The target is a sulfurtransferase of the TusA family, from Acetobacteraceae.

Target sequence (residues cited without a prefix): MLKSMSDQPDQQLDIRSETCPMTFVRTRLKLDRMAKGELLEVLYAGEEPARNLPKTATEQGHAVILHEEGRLIIRKG

Starting antibody Fv (heavy chain H: and light chain L:, each numbered sequentially): VH: QVQLQQSGPRLVRPSQTLSLTCAISGDSVNKYLTVWSWIRQSPSRGLEWLGRTVYSSRWTNDYAVSVKSRITVNPDTSRNQFTLQLNSVTPEDTALYYCARVSVSRRRDAFDYWGQGTLVTVSS VL: QSALTQPASVSGSPGQSITISCTGTSSDVGILDFLTWYQQHPDKAPKVLLYYDDERPSGVSSRFSGSKSGNTASLTISGLQAEDQADYHCSSFLENIRFVFGGGTKLTVL

Predicted complex (target, then binder):
């Protein structure tokens, strides 16, 4: 069996059942524990996290790699 | 060892479609967050990123604003390759075309493997 | 015009140090955050010279170093050698997996 070295992100966080402020809190806590350069995939629901999670990640010095509806990939800065 | 092998015509008439293929060995076109791009180079414009395809949870494409209305980049998992189609070409599209890879990772967002280059002339 | 501006050419003599600049537009905040330098010899594809944290790939001489100040990134080549004669490109990795290249700089070693 041949596996890709990066089949999945380094970390995954499913917050589709969460609402503000827990969407932000859980995302920040996860990023705080990650090493620089690691990738976090966030699954979320709703317009508030869609607007605010990318914004706060960027403000905290992380990079938004991809932002799709309900899905965000962040690289720890 | 990753290798990118380009193929396609070297002469294209104005108004036609420029089509190039990049065959991949030593890697998979659908590898997670591995970015497959087309880049061209001319004396007047230098290196110019044209567009890319990437697989994450699904395939997504994005293109440079300058060519967005005319360009398509498509993956082909069955042949382990990806293609460029650039429609309605003019002599300004004459350039050396490269395919190239970025493996998005902790510390690297750089084109680490390049094809051999294909010089495409757009002329009547 | 590219969002990254490089001088068209620079020159130096063997043994000297030279610097190549790559300047982002003031309207593109963060354009230098993930900037890579490439070296390109005639008739060859570019190769990575410095990653965005100025880390050198295996096989790249410590004579190559990078720095940033304001919206300008700089590539410094110390102890200039004839084989350093090449084109040098800066490129930025941007949000949503997009890229931009500088116009390129031709280095001539006299």
């Amino acid at each position: 069996m041949l596996k890709s070295m990066s089949d999945q992100p380094d970390q995954q966080l499913d917050i589709r059942s969460e609402t503000c402020p827990m969407t932000f809190v859980r995302t920040r806590l996860k990023l705080d524990r990650m090493a620089k350069g690691e990738l976090l995939e966030v699954l979320y629901a709703g317009e508030e996290p869609a607007r605010n999670l990318p914004k706060t990640a960027t403000e905290q010095g992380h990079a938004v790699i991809l932002h799709e509806e309900g899905r965000l990939i962040i690289r720890k800065g | 060892q990753v290798q990118l092998q380009q193929s396609g015509p070297r002469l294209v008439r104005p108004s036609q479609t420029l089509s190039l293929t990049c065959a991949i060995s030593g890697d998979s076109v659908n590898k997670y967050l591995t970015v497959w791009s087309w880049i061209r180079q001319s004396p007047s414009r230098g290196l110019e990123w044209l567009g890319r395809t990437v697989y994450s949870s699904r395939w997504t494409n994005d293109y440079a604003v300058s060519v967005k209305s005319r360009i398509t980049v498509n993956p082909d998992t069955s042949r382990n390759q990806f293609t460029l189609q650039l429609n309605s070409v003019t002599p300004e599209d004459t350039a050396l075309y490269y395919c190239a890879r970025v493996s998005v990772s902790r510390r690297r967002d750089a084109f680490d493997y390049w094809g051999q280059g294909t010089l495409v002339t757009v002329s009547s | 015009q590219s969002a990254l501006t490089q001088p068209a050419s620079v020159s130096g003599s063997p043994g000297q140090s030279i610097t190549i600049s790559c300047t982002g537009t003031s309207s593109d905040v963060g354009i230098l955050d993930f900037l890579t330098w490439y070296q390109q010899h005639p008739d060859k594809a570019p190769k990575v010279l410095l990653y965005y944290d100025d880390e050198r790939p295996s096989g790249v001489s410590s004579r190559f170093s990078g720095s940033k100040s304001g919206n300008t990134a700089s590539l410094t080549i110390s102890g200039l050698q004839a084989e350093d004669q090449a084109d040098y490109h800066c490129s930025s990795f941007l949000e949503n997996i997009r890229f931009v290249f500088g116009g390129g700089t031709k280095l001539t070693v006299l």

All structures and binding changes here are computed predictions, not laboratory measurements.

## Candidate 1: H:V104L

H:Val104, in CDR-H3, rests against the target's Leu39. Lengthening it to leucine is predicted to weaken binding greatly, and the model finds no reliable placement for the antibody. Both side chains are hydrophobic, so size or branching may be the problem.

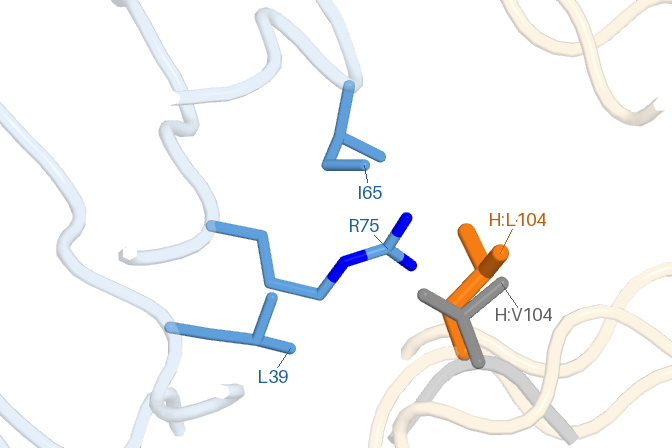
H:V104L overlaid on the reference pose near Leu39, Ile65 and Arg75, with the old side chain gray, the new one orange and target residues blue. Only one of the repeated predictions is pictured each time, with dashes for its possible hydrogen bonds; the text follows the consensus of the predictions, so the two can differ.

## Candidate 2: H:L33W/D109E, L:I97A

In the reference, still the starting design, H:Leu33 touches Ile73, H:Asp109 forms a salt bridge with Arg75, and L:Ile97 lies against Ile65 and Leu66. Predicted affinity falls sharply, leaving no trustworthy complex. Tryptophan could crowd its site, glutamate misplace the charge, or alanine leave a gap.

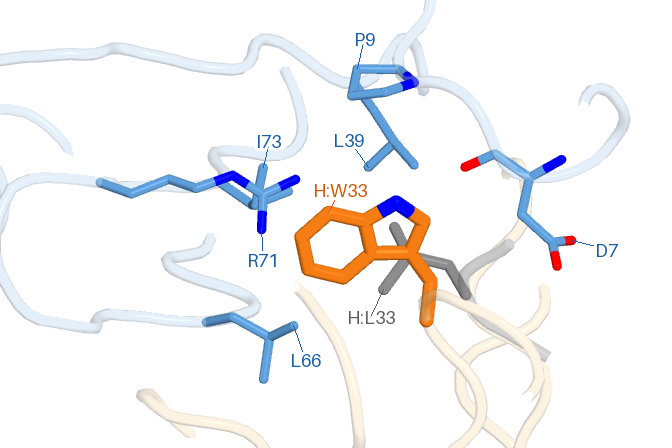
H:L33W amid Pro9, Leu39, Leu66 and Ile73.

## Candidate 3: H:Y32V

Valine replaces H:Tyr32 of CDR-H1, which lies along the target loop of Asp7, Gln8 and Pro9. This single mutation is computed to be highly unfavorable, and the binding mode becomes uncertain. A short, branched side chain probably cannot cover the loop as a broad ring does.

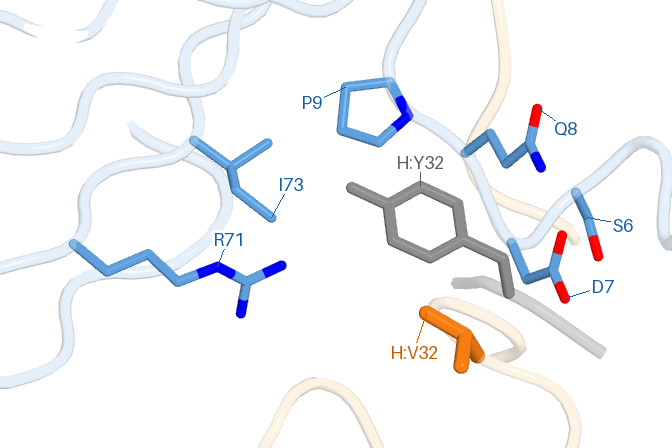
H:Y32V beside the loop from Ser6 to Pro9.

## Candidate 4: H:L33V, L:F93L/E95D

Three side chains shrink: H:Leu33 on Ile73, L:Phe93 on Ile65, and L:Glu95, which grazes Val64. The combination is predicted to be very harmful and yields no dependable structure. Even mutations that preserve chemical character may leave side chains too short to reach their partners.

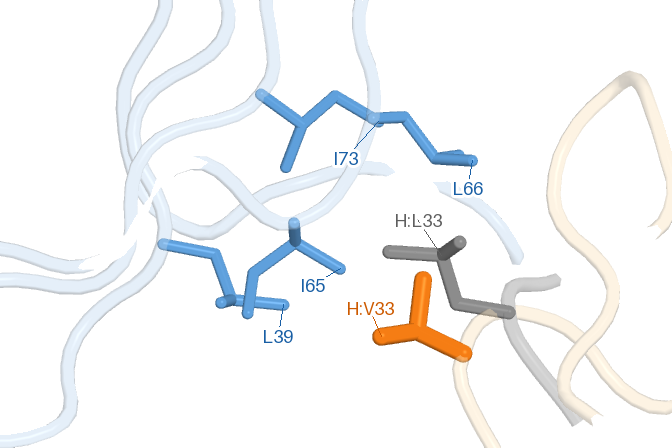
H:L33V near Leu39, Ile65, Leu66 and Ile73.

## Candidate 5: H:S56E, L:F93W/I97L

H:Ser56 in CDR-H2 hydrogen-bonds to Arg71, while L:Phe93 and L:Ile97 in CDR-L3 share Ile65, the latter also reaching Leu66. With all three mutated, predicted affinity falls steeply and no clear pose emerges. Glutamate could in principle pair with Arg71, but the nearby Glu68 may repel it, and the reshaped hydrophobic pair may fit poorly.

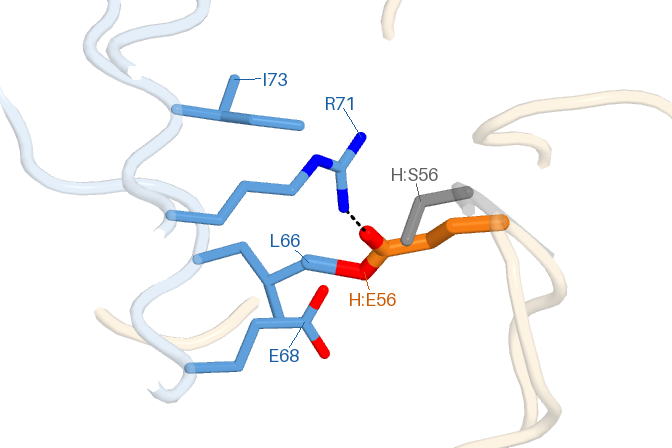
H:S56E with Leu66, Glu68, Arg71 and Ile73.

## Candidate 6: L:N96G/I97F

L:Asn96 makes a main-chain hydrogen bond with the backbone of Ile65, beside L:Ile97 on Ile65 and Leu66. Substituting glycine and phenylalanine is predicted to weaken binding severely, with no reliable docking. Glycine retains the bonding atoms but may loosen the loop, and the ring may be too bulky against this strand.

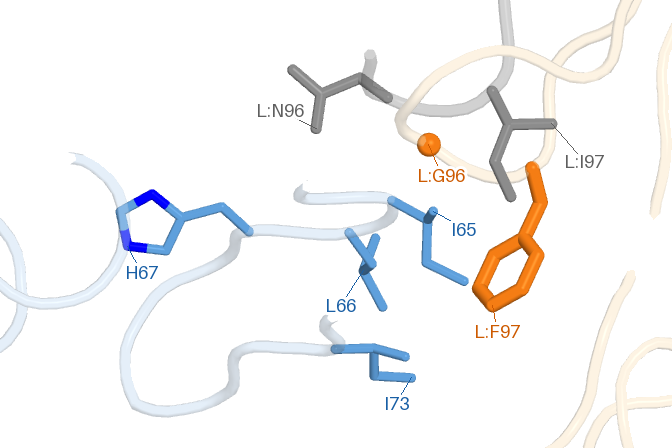
L:N96G/I97F alongside Ile65, Leu66 and His67.

## Candidate 7: H:T34I/R106S, L:E95D

H:Arg106 leans on Gly37 and forms a salt bridge with Glu38. H:Thr34 has no consistent target contact, and L:Glu95 only brushes Val64. The set is computed to be strongly unfavorable. Without a credible complex the cause stays open: the lost charge is conspicuous, but isoleucine could equally disturb CDR-H1.

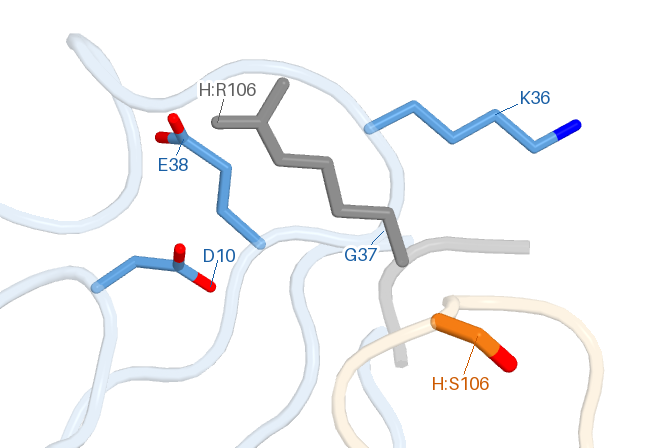
H:R106S overlaid on the reference pose near Lys36, Gly37 and Glu38.

## Candidate 8: H:D109G, L:F93V

These mutations remove the H:Asp109 carboxylate paired with Arg75 and the L:Phe93 ring covering Ile65. Predicted affinity falls far below the reference, and the antibody has no settled position. Losing the charge pair, the hydrophobic cover or both is a plausible cause.

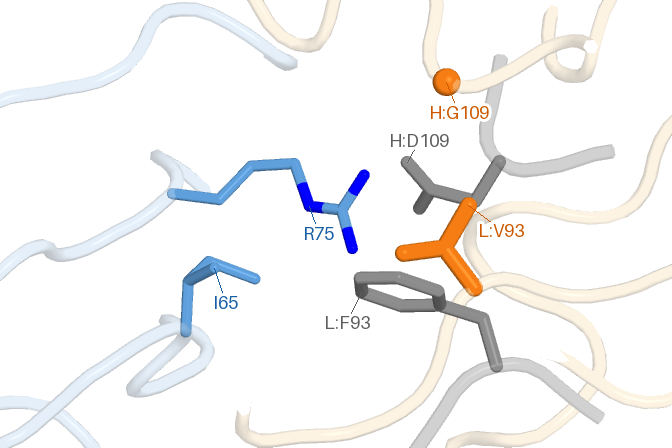
H:D109G and L:F93V with Arg75 and Ile65.

## Candidate 9: H:S103D/R106H

Within CDR-H3, H:Ser103 has no regular target partner, whereas H:Arg106 contacts Gly37 and pairs with Glu38. The double mutation is predicted to strengthen binding and becomes the reference.

H:Asp103 makes no steady contact, and H:His106 merely skims Ser4, but the pose shifts. H:Val104 trades its Leu39 contact for a backbone hydrogen bond to Arg75, and H:Arg107 meets Gly37. Meanwhile L:Phe34 leaves Arg75, and H:Arg58 nears the similarly charged Arg71. The benefit seems indirect, perhaps through loop shape, and the Glu38 salt bridge appears dispensable.

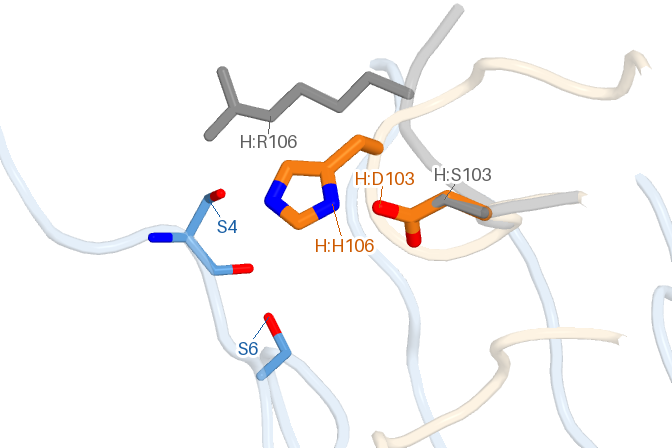
H:S103D/R106H near Ser4 and Ser6, with the previous binder overlaid on the new pose.

## Candidate 10: H:T60H/S105I/H106T

All three original residues make only glancing contact: H:Thr60 with Glu68, H:Ser105 with Leu39, and H:His106 with Ser4. Changing them is predicted to be very harmful, and no convincing complex results. Such light contacts do not explain so large a loss.

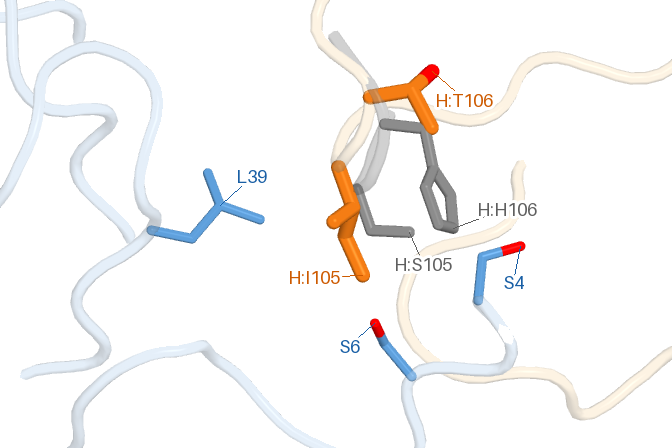
H:S105I/H106T overlaid on the reference pose near Ser4, Ser6 and Leu39.

## Candidate 11: H:T60N

Here H:Thr60, the CDR-H2 residue just reaching Glu68, changes alone to asparagine. Predicted affinity rises, and the mutation is carried forward.

H:Asn60 hydrogen-bonds to Glu68 and sits against Leu66. Elsewhere, H:Leu33 gains contact with Leu39 and Ile65, and H:Val104 with Ile65. The amide probably extends a hydrogen-bond donor farther toward the carboxylate than threonine can.

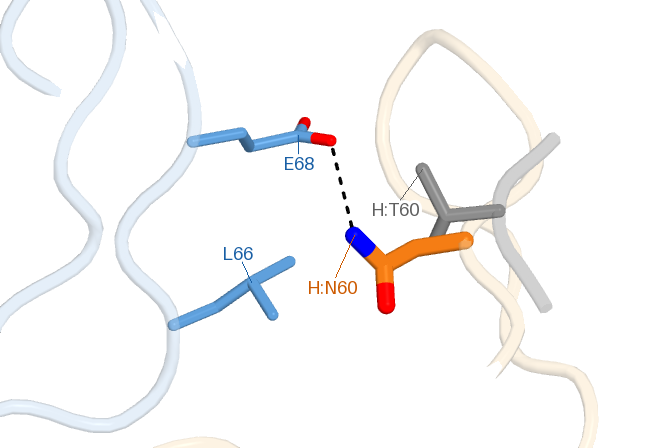
H:T60N beside Leu66 and Glu68.

## Candidate 12: H:Y32E/R107K, L:F34W

H:Tyr32 now spans Ser6 to Pro9, with a main-chain hydrogen bond to Ser6. H:Arg107 touches Gly37, and L:Phe34 in CDR-L1 touches Ala63. Their replacement is computed to be highly unfavorable, leaving the pose unresolved. Losing the tyrosine ring is a likely contributor, as H:Y32V suggests, though the other mutations may add to it.

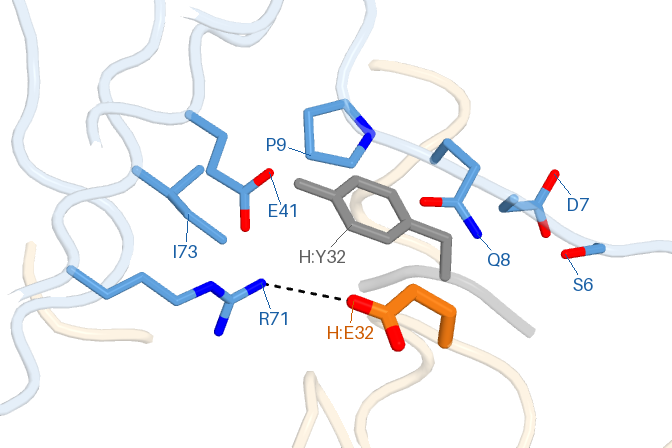
H:Y32E near Ser6, Asp7, Gln8, Pro9 and Glu41.

## Candidate 13: H:Y32R/S56M/R107N

This candidate alters H:Tyr32 on the same target loop, H:Ser56 with its hydrogen bonds to Arg71, and H:Arg107 at Gly37. It is predicted to weaken binding greatly.

In a shifted pose, H:Arg32 hydrogen-bonds to Asp7 and Gln8 and pairs with Glu41, but lies near the positive Arg71. H:Met56 contacts Leu66, Glu68 and Arg71, H:Ser57 bonds to Glu68, and H:Asn107 hardly reaches the target. H:Leu33 loses Leu39, Ile65 and Ile73. The new polar contacts apparently cannot make up for the lost packing.

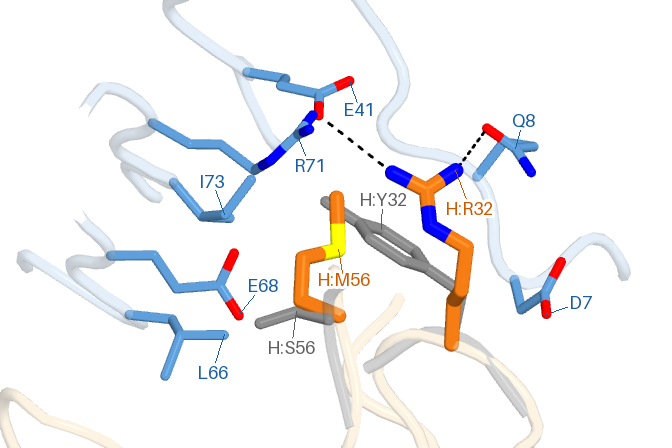
H:Y32R/S56M near Asp7, Gln8, Glu41, Glu68 and Arg71, with the previous binder overlaid on the new pose.

## Candidate 14: H:H106R/A110Y, L:D53V

H:His106 and H:Ala110 in CDR-H3, and L:Asp53 in CDR-L2, all lack steady target contacts in the reference. Mutating them together is predicted to be helpful, and all three changes are kept.

The new residues do not engage the target consistently either, so the restored arginine does not recover its Glu38 salt bridge. However, L:Tyr52 gains a hydrogen bond to Arg75. The mutations may help position that tyrosine, though none can be credited individually.

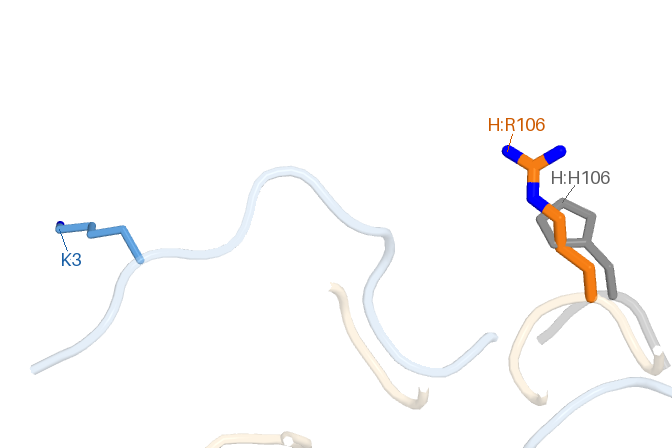
H:H106R with the target's Lys3.

## Candidate 15: H:R58K, L:F93Y

H:Arg58 forms a salt bridge with Glu68 while lying close to Arg71, and L:Phe93 rests on Ile65. With these two conservative mutations, predicted affinity falls sharply.

H:Lys58 touches Glu68 without the salt bridge, and L:Tyr93 contacts Ala63 and Ile65. As the pose moves, H:Ser56 and H:Ser57 bond to Glu68, but L:Asn96 loses its main-chain bond with Ile65. Arginine's forked charged group and the backbone pairing may matter more than the contacts gained.

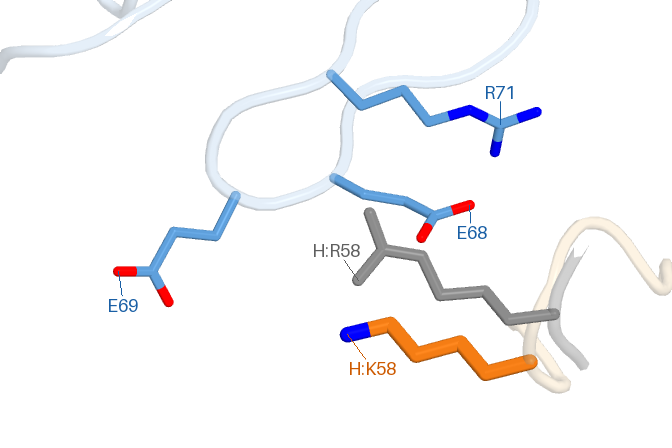
H:R58K near Glu68, Glu69 and Arg71.

## Candidate 16: H:V54L, L:V29T

Neither H:Val54 in CDR-H2 nor L:Val29 in CDR-L1 regularly contacts the target. The pair of mutations is computed to be strongly unfavorable.

H:Leu54 grazes Leu66, while L:Thr29 finds no steady partner. H:Asn60 loses its Leu66 contact, and L:Tyr52 its bond to Arg75. The larger leucine may displace H:Asn60, though the light-chain mutation could also contribute.

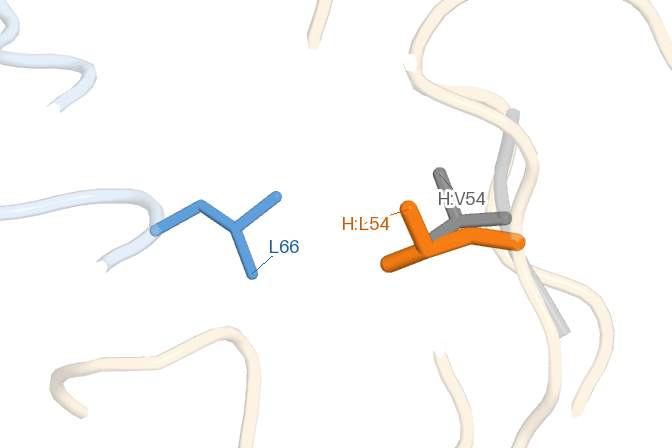
H:V54L next to Leu66.

## What the predictions favor

Candidate 14 is the best of the series, differing from the start by H:T60N/S103D/A110Y and L:D53V. Its predicted binding is far stronger than the starting design's, although the modelled interface is only moderately certain.

Its sequence: VH: QVQLQQSGPRLVRPSQTLSLTCAISGDSVNKYLTVWSWIRQSPSRGLEWLGRTVYSSRWNNDYAVSVKSRITVNPDTSRNQFTLQLNSVTPEDTALYYCARVDVSRRRDYFDYWGQGTLVTVSS VL: QSALTQPASVSGSPGQSITISCTGTSSDVGILDFLTWYQQHPDKAPKVLLYYVDERPSGVSSRFSGSKSGNTASLTISGLQAEDQADYHCSSFLENIRFVFGGGTKLTVL

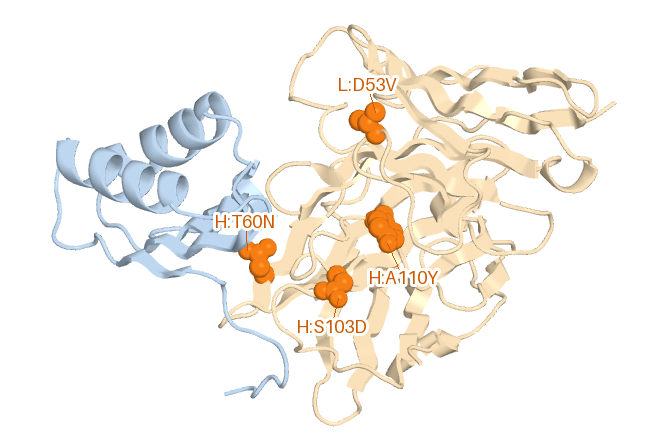
The final complex, with the target pale blue, the binder pale orange and side chains that differ from the start as orange spheres.

The predictions favor closely fitted hydrophobic side chains over Ile65, Leu66 and Ile73, supplied by H:Leu33, H:Val104, L:Phe93 and L:Ile97. The backbones of L:Asn96 and L:Ile97 pair with that of Ile65, and the aromatic H:Tyr32 covers Asp7 to Pro9. Single mutations support keeping H:Tyr32 and H:Val104, while evidence for the others comes from combinations.

Around this core, the target's charges appear to want well-placed polar partners: small hydroxyl residues H:Ser56 and H:Ser57 for Arg71, the positive H:Arg58 and the H:Asn60 amide for Glu68, and the acidic H:Asp109 with L:Tyr52 for Arg75. Only H:T60N is predicted to help in isolation.

The predictions argue against removing the H:Tyr32 ring, resizing the hydrophobic core, disturbing the CDR-L3 backbone pairing, or trading packing for extra polar contacts. Residues with little target contact also deserve care, since grouped mutations there move predicted affinity in both directions.